# Reading the interface between a minibinder and a cyanobacterial transposase

The target is an IS200/IS605 family transposase from Cyanobacteriota, possibly a single domain of it. The site is a β-sheet that offers an edge for backbone pairing and a face for side-chain packing, bordered by loops.

Target sequence: MSRDSLRKGAHVVFDIHLHMVFITKFRRLVFTEAMLADMEPIFVRVLTAHQCILEEFNGEPDHVHLLINLHPDNNISDLMASLKSASSRILRQQYKSEIGKFYWSEKVKLWHDSKCVVSCGGAPLEIVKDYIKGQSGGKE

Starting design, a 64-residue minibinder: EKFNGPILKILRAEVKDKKGRKYTLLSFIDLSDVKSEKELKDKILEHIKVFKIIIELFKKFYLN

Predicted starting complex, target first:
């Protein structure tokens, strides 16, 4: 099927790929290989529940990279918050002693609050601009 | 005083790989719970700092 046929059919197929980068609070070197291995299925479960697909996952002790196929009905900011919340809760439960060495209480978040996405070609930017207009709720 | 919903600020950067492919990085800063000009400034500055770090990490792990 040609690309023109997909665009001219009654349906538009969204093939949206986003890189998400999550960095640890204060950029601490928290993650072991075991933690990273346990983190991946958490992200898969959250993404699947939102009709998204985890296409690639890579991590270092202070950050992770996710490549996802985004279902366009999702609020990107809320999806990132869900991924961070689930991973933080489950990892801190499973690795309480190890993570506690870096963060003195559960009140100190595991992840920095930044919500960063990366795209090729700018398509997610338009989705984000529409999100901002909807979030502003009206005139200034 | 009425609040009309969440307030977001977006940081934007563009980088290219060795083949000339253009990547757009966005960072969303949620300002909805900010209560003062000092808190606003501090939050934006911290997010700019982290955004620069994320740009360098992306370059290192995906463009090199």
């Amino acid at each position: 099927m040609s690309r023109d046929s997909l665009r001219k059919g009654a349906h538009v197929v969204f093939d949206i790929h986003l890189h998400m980068v999550f960095i640890t609070k204060f950029r601490r070197l928290v993650f072991t290989e075991a933690m990273l291995a346990d983190m991946e299925p958490i992200f898969v479960r959250v993404l699947t529940a939102h009709q998204c697909i985890l296409e690639e996952f890579n991590g270092e002790p202070d950050h992770v990279h996710l490549l996802i196929n985004l279902h366009p009905d999702n609020n990107i900011s809320d999806l990132m918050a869900s991924l961070k919340s689930a991973s933080s809760r489950i990892l801190r439960q499973q690795y309480k002693s190890e993570i506690g060495k870096f963060y003195w209480s559960e009140k100190v978040k595991l992840w920095h609050d930044s919500k960063c996405v990366v795209s090729c070609g700018g398509a997610p930017l338009e989705i984000v601009k529409d999100y901002i207009k909807g979030q502003s709720g009206g005139k200034e | 005083e009425k609040f009309n919903g969440p307030i977001l600020k977006i940081l934007r950067a563009e980088v290219k790989d060795k083949k000339g492919r253009k990547y757009t990085l966005l960072s969303f800063i949620d300002l909805s719970d900010v209560k003062s000009e000092k808190e606003l400034k501090d939050k934006i500055l911290e997010h700019i700092k982290v955004f620069k770090i994320i740009i360098e990490l992306f370059k290192k792990f995906y463009l090199n």

Every structure here is predicted, and every verdict on binding is computed from those models rather than measured.

In the starting model, the binder's second strand pairs with the target's sheet: binder K22, T24, L26 and F28 form backbone hydrogen bonds with target G121, S119, V117 and K115, respectively. The binder's helix lies across the sheet's face, running from target H112 toward H63 and H65. Each trial makes one edit to the best design so far, called the current lead, and is judged against it.

## The sheet's face

Trial 1 evaluates Y62->R for its effect on binding, and the prediction is favorable. At the helix's C-terminal end, the tyrosine rests against target H65, whereas the arginine forms a salt bridge with target E56. Binder F61 also shifts, leaving target H63 and settling against H19, N58 and H65. Both the charge pairing and the reseated ring plausibly contribute. R62 is carried forward.

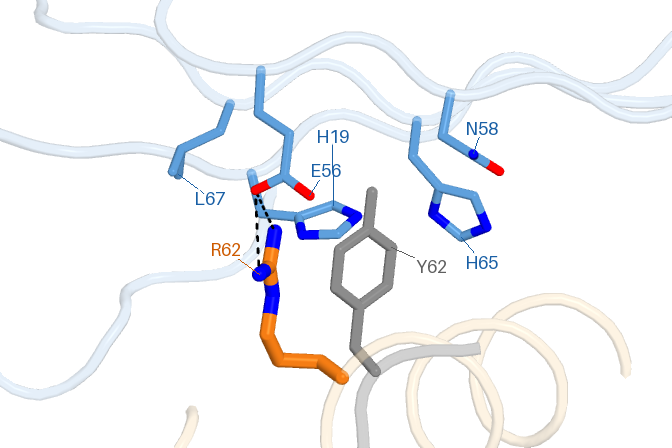
Y62->R is shown near target H19, E56, N58, H65 and L67, with the old side chain gray, the new one orange and target residues blue. The close-ups each come from a single predicted structure, whose polar contacts are dashed; the text goes by what most predictions agree on, which may be fewer bonds.

Trial 2 makes F58->H, and one would expect this variant to bind far more weakly than the current lead. The phenylalanine, a helical turn before R62, lies against target H19 and V118. With histidine, the binder cannot be placed reliably on the target. A smaller, more polar ring probably suits this patch poorly.

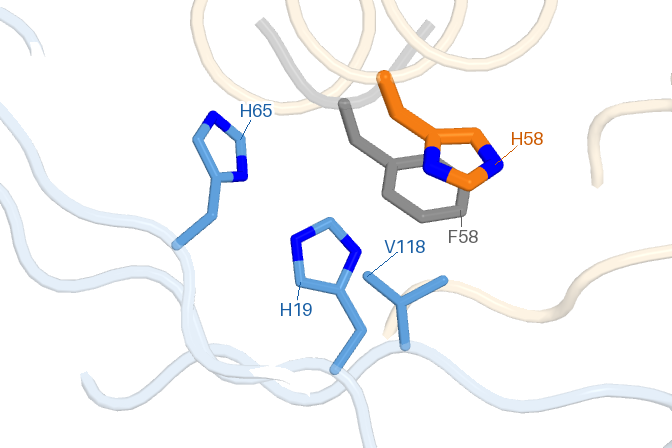
F58->H is shown with target H19, H65 and V118.

After L25->I in trial 3, the binder is predicted to lose affinity relative to the current lead. Either side chain at this second-strand position touches target V118, so the contacts leave the loss unexplained. Isoleucine branches closer to the backbone, and that shape may fit less well despite similar hydrophobicity.

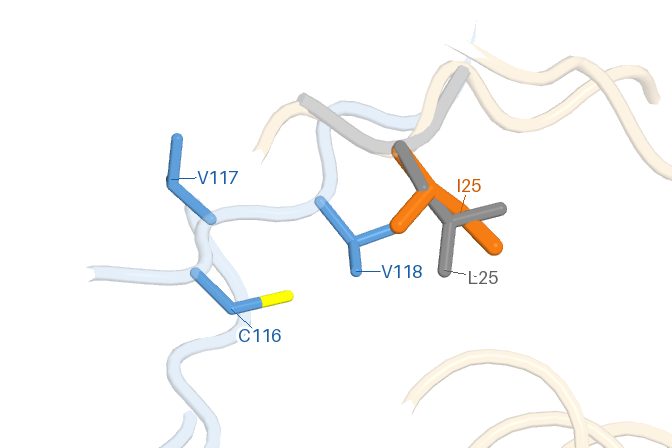
L25->I appears beside target C116, V117 and V118.

As a result of F61->S in trial 4, computed affinity falls steeply. From the helix, phenylalanine spans target H19, N58 and H65, while serine finds no lasting partner. Binder I54 gains target I23, but F58 loses target H19 and binder H47 loses its hydrogen bond to target S114. Serine seems too small to cover this surface.

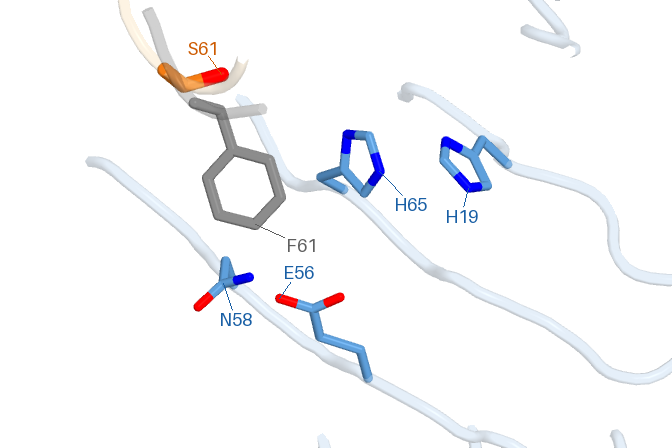
F61->S is drawn with target H19, E56, N58 and H65.

Following L57->I in trial 5, modelled binding is reduced. This helix position meets target H63 with either residue, while target H19 passes from binder F61 to R62. A β-branched side chain such as isoleucine is generally less comfortable in a helix, and here it may disturb the seating of F61. The current lead keeps leucine.

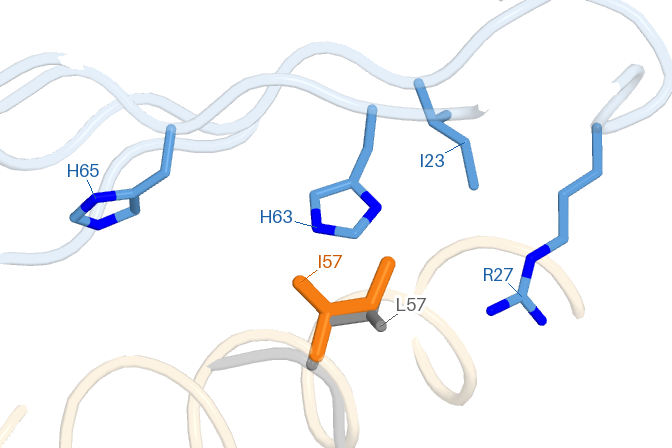
L57->I is shown among target I23, R27, H63 and H65.

## Loops around the rim

Trial 6 tests I7->K, and the computed effect on binding is favorable. Neither residue in this binder loop keeps a steady hold on the target, so no direct contact accounts for the gain. Lysine may simply suit a solvent-facing position better than a hydrophobic residue does. K7 joins R62 in the current lead.

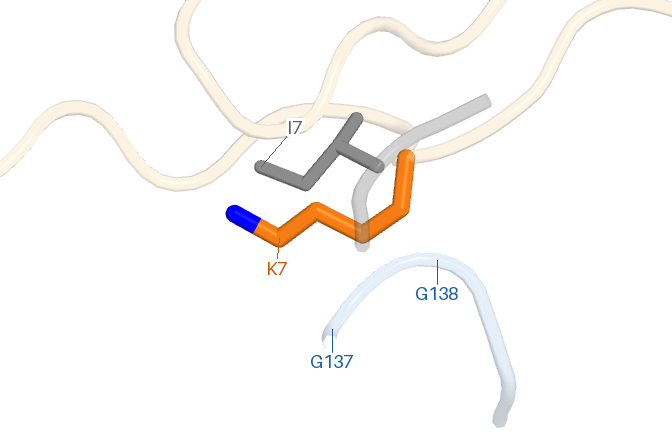
I7->K is drawn with target G137 and G138.

With E46->D in trial 7, one would expect tighter binding than the current lead offers. Glutamate on the binder's helix both hydrogen-bonds to and leans against H112 in a target loop. Aspartate, one methylene shorter, keeps only the hydrogen bond. It may make that bond at a lower cost in flexibility, having less side chain to immobilize. D46 is carried forward.

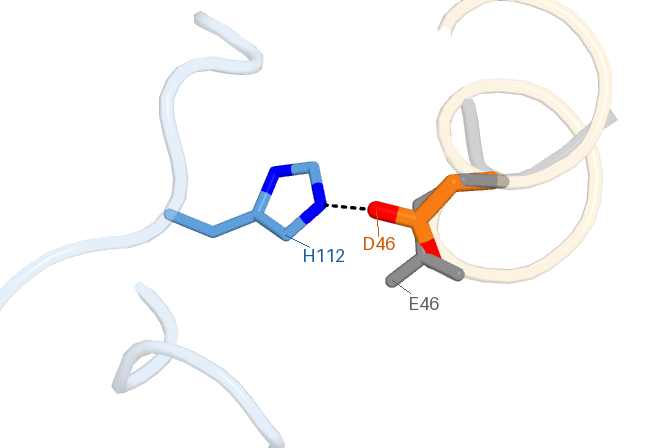
E46->D appears beside target H112.

After L57->F in trial 8, predicted affinity is about level with the current lead. The larger ring keeps target H63 and also reaches I23 and the loop residue R27. Elsewhere, some contacts form, including binder H47 with target H112, and others lapse, including binder I29 with target D113. There appears to be room for a ring, but no net benefit, so L57 stays.

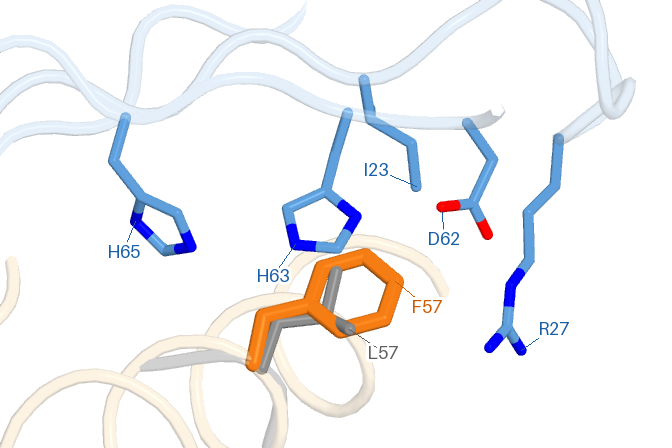
L57->F is shown with target I23, R27, D62, H63 and H65.

## The binder's strands and the sheet's edge

With L8->A in trial 9, computed affinity roughly holds. Neither side chain at this first-strand position engages the target consistently, although binder F28 loses touch with target S77. The leucine's bulk appears to matter little to the interface, and the edit is not adopted.

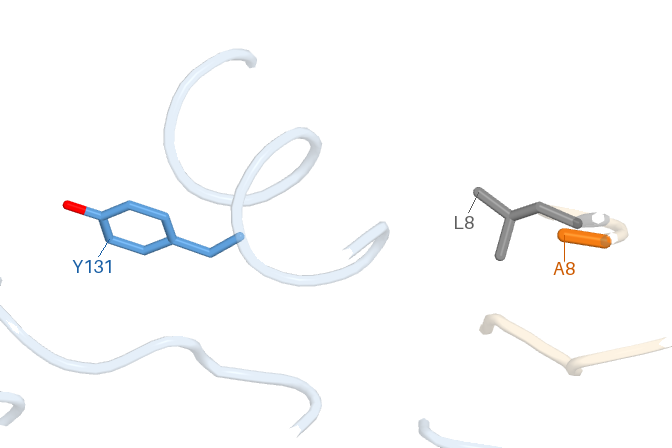
L8->A is drawn with target Y131.

Following K22->Y in trial 10, predicted binding weakens. The second strand keeps its backbone hydrogen bond to target G121, and tyrosine adds packing against that glycine. Farther away, binder F28 loses target S77, and binder H47 loses its hydrogen bond to target S114. Accommodating the ring may shift the binder at a cost greater than the local gain.

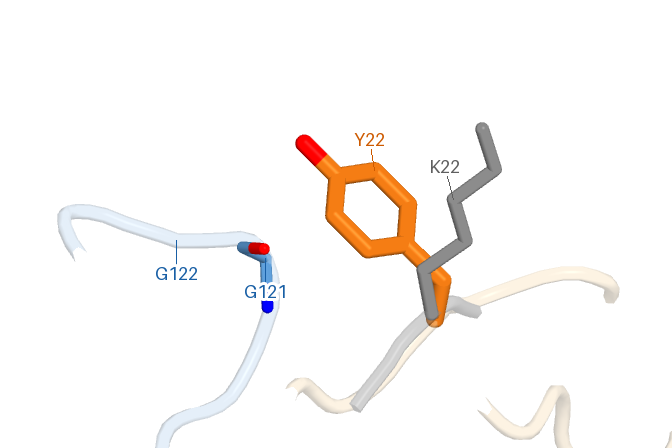
K22->Y appears beside target G121 and G122.

Trial 11 evaluates F28->I, and the predicted effect is about neutral. Isoleucine preserves the backbone hydrogen bond and packing with target K115, trading S77 for I132. Other contacts rearrange: binder L26 gains target V128, for example, while binder K43 loses its salt bridge to target D113. Backbone pairing may matter more here than the ring. F28 is retained.

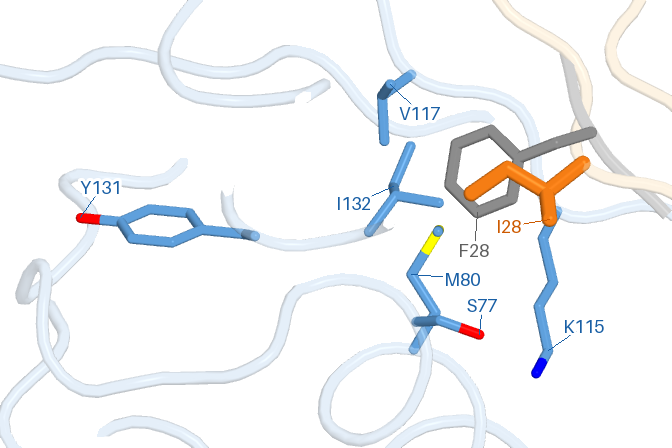
F28->I is shown among target S77, M80, K115, V117, Y131 and I132.

Trial 12 introduces L25->K, a variant expected to bind far more weakly than the current lead. Leucine sits against target V118, but with lysine no dependable bound arrangement emerges. Burying a charge beside valine is a likely cause. Together with the isoleucine result, this suggests that position 25 depends on both hydrophobicity and shape.

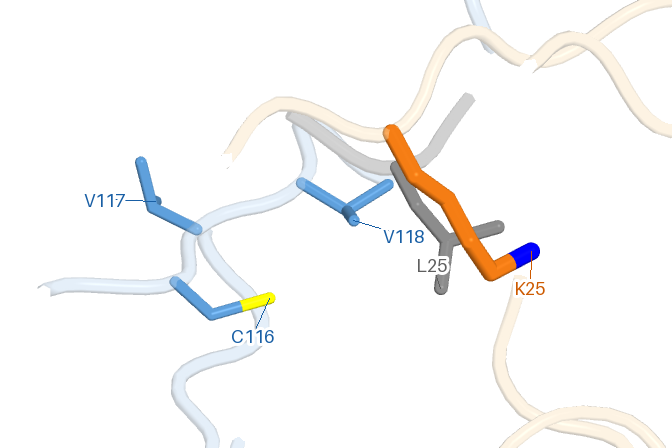
L25->K is drawn with target C116, V117 and V118.

After I29->F in trial 13, the binder shows a large loss in predicted affinity. Isoleucine on the second strand rests against target D113, whereas phenylalanine makes no stable target contact. Binder L26 gains target V128, but the helix loses both the K43 salt bridge to target D113 and the H47 hydrogen bond to target S114. The bulkier ring may unsettle the fit against this loop.

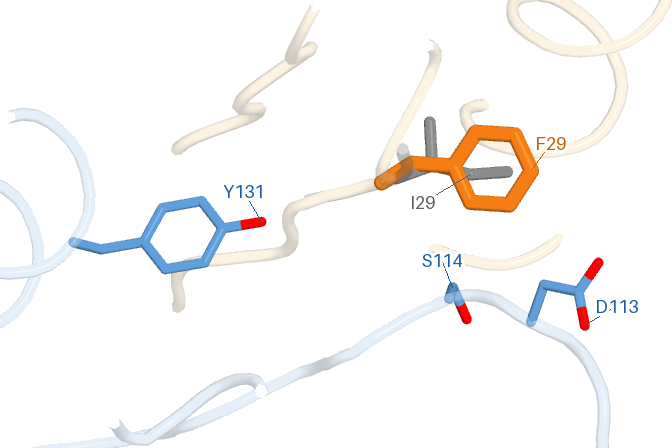
I29->F appears with target D113, S114 and Y131.

## The helix over the sheet

As a result of F58->D in trial 14, modelled affinity drops sharply. Aspartate still touches target V118 but gives up H19. The salt bridge from binder R62 to target E56 disappears, as does the backbone bond from binder K22 to target G121. A short, charged group probably pays heavily for shedding water here while filling little of the ring's space.

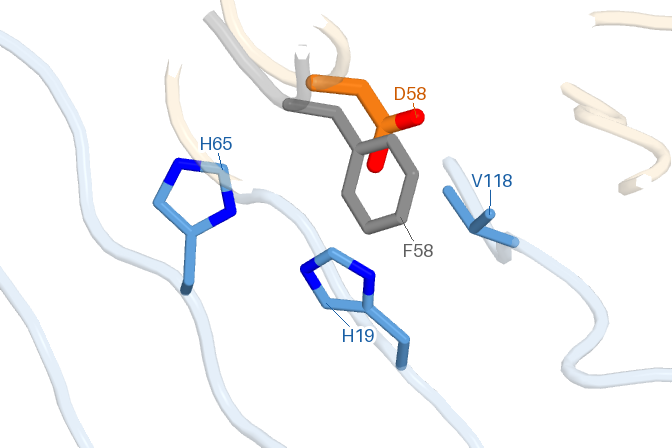
F58->D is shown with target H19, H65 and V118.

Following F58->Y in trial 15, computed binding is reduced. Tyrosine keeps the contacts with target H19 and V118, but binder Y23 comes away from V118. The added hydroxyl may crowd the site or lack a partner. Histidine and aspartate cost more, which fits a preference for a large, wholly nonpolar ring. F58 stays.

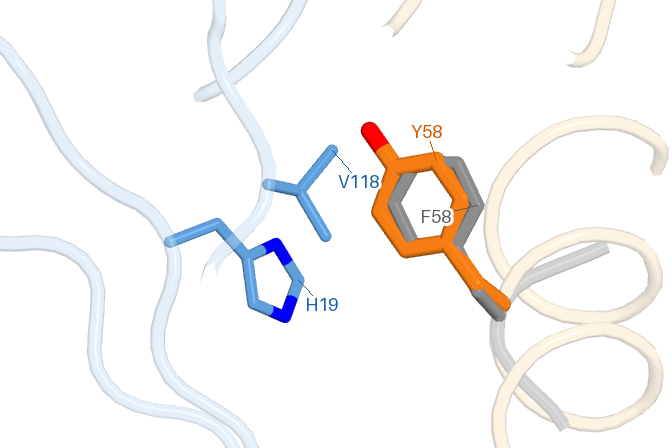
F58->Y is shown with target H19 and V118, with the old binder laid onto the new pose.

## Strand and helix contacts across the site

Trial 16 assesses R12->V, and the computed verdict is roughly neutral. In the starting model, this first-strand arginine lies near the like-charged target K129, but in the current lead it has no persistent target contact, and neither does valine. Along the second strand, binder T24 and L26 gain packing while S27, F28 and I29 lose some. These shifts may cancel, and R12 remains.

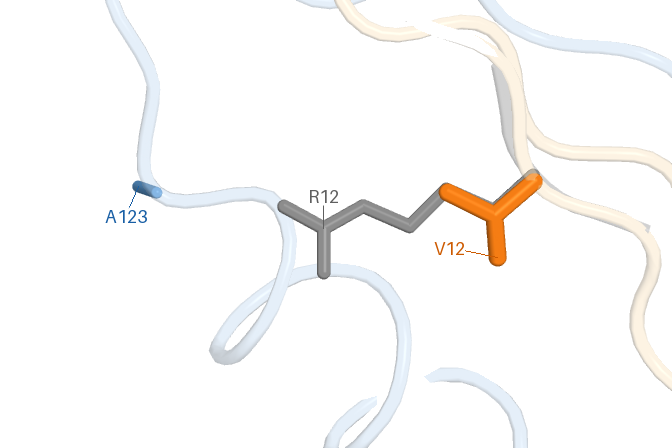
R12->V is drawn with target A123.

With F61->R in trial 17, one would expect much weaker binding than for the current lead. Hydrogen bonds to target H19 and H65 replace the ring's packing across H19, N58 and H65. Despite some new packing elsewhere, binder R62 loses its salt bridge to target E56, binder F51 leaves target C116, and binder K22 loses its backbone bond to target G121. Since serine also fares badly, this patch seems to favor a broad hydrophobic face over polar groups.

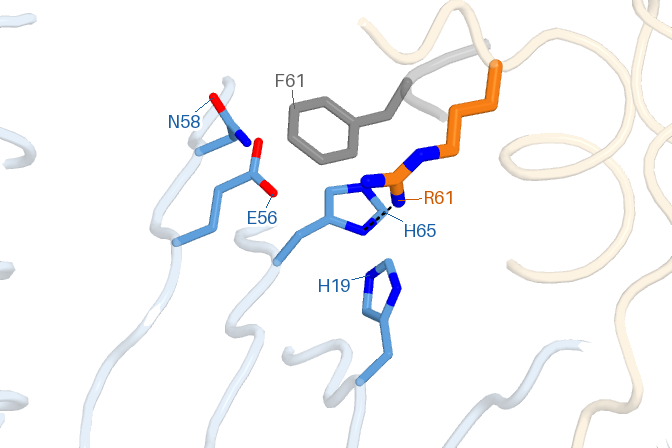
F61->R appears among target H19, E56, N58 and H65.

After R21->V in trial 18, modelled affinity is about equal to that of the current lead. Either residue on the second strand only grazes target C120. Packing shifts much as it does with R12->V, toward binder T24 and L26 and away from S27, F28 and I29. The side chain appears peripheral, and the edit is not kept.

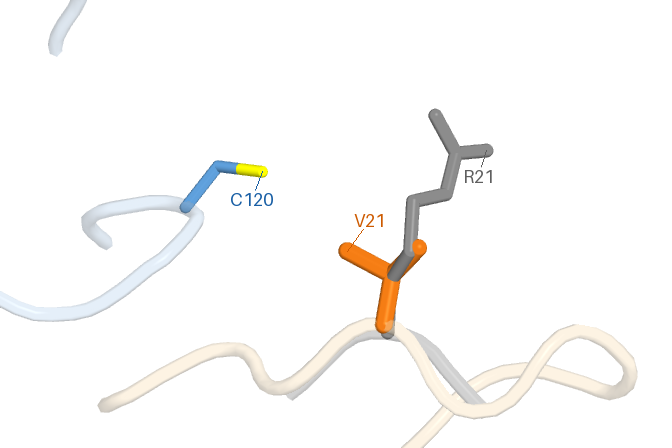
R21->V is shown beside target C120.

As a result of S27->K in trial 19, predicted affinity decreases greatly. Within the paired strand, serine hydrogen-bonds to the backbone of target K115 and nestles against C116. The lysine variant yields no trustworthy model of the complex, so its contacts are unknown. A long, charged chain probably cannot fit where the small hydroxyl sits. S27 stays.

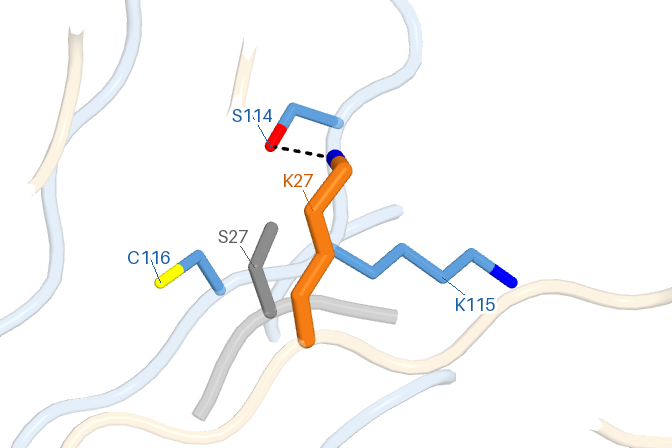
S27->K is drawn with target S114, K115 and C116.

## The whole interface

The best design overall carries Y62->R, I7->K and E46->D. Its complex is modelled with confidence, and it is predicted to bind far better than the starting design.

Final sequence: EKFNGPKLKILRAEVKDKKGRKYTLLSFIDLSDVKSEKELKDKILDHIKVFKIIIELFKKFRLN

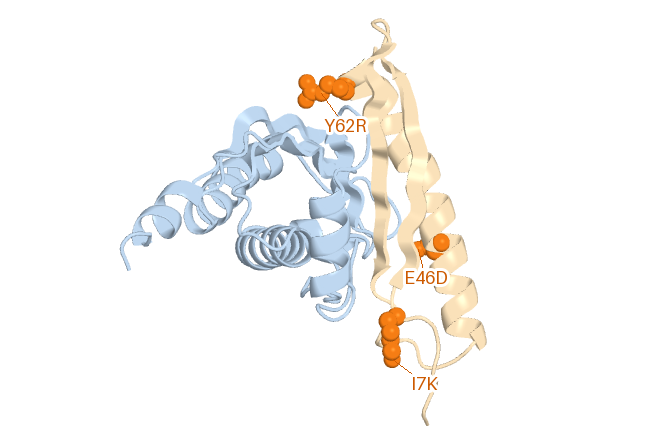
The final complex is shown with the target pale blue, the binder pale orange and the side chains that differ from the start as orange spheres.

The predictions favor a binder that pairs a strand with the target's sheet through the backbone of positions 22, 24, 26 and 28. Along that strand, they prefer leucine at 25 against target V118, a small hydrogen-bonding serine at 27 beside target K115 and C116, and isoleucine at 29 against target D113. Position 28 accepts either phenylalanine or isoleucine.

On the helix, they favor phenylalanine at 58 and 61 to cover target H19, N58, H65 and V118, with leucine or phenylalanine at 57. Charged residues suit the borders: arginine at 62 for target E56, aspartate at 46 for target H112 and, for reasons the contacts do not reveal, lysine at 7 in the binder's loop.

The models argue against polar or charged replacements at binder positions 25, 58 and 61, lysine at 27, aromatic bulk at 22 or 29, and isoleucine in place of leucine at 25 or 57. Extra contacts alone do not ensure a predicted gain. The favored design keeps its closely fitted hydrophobic center and tunes the polar residues around it.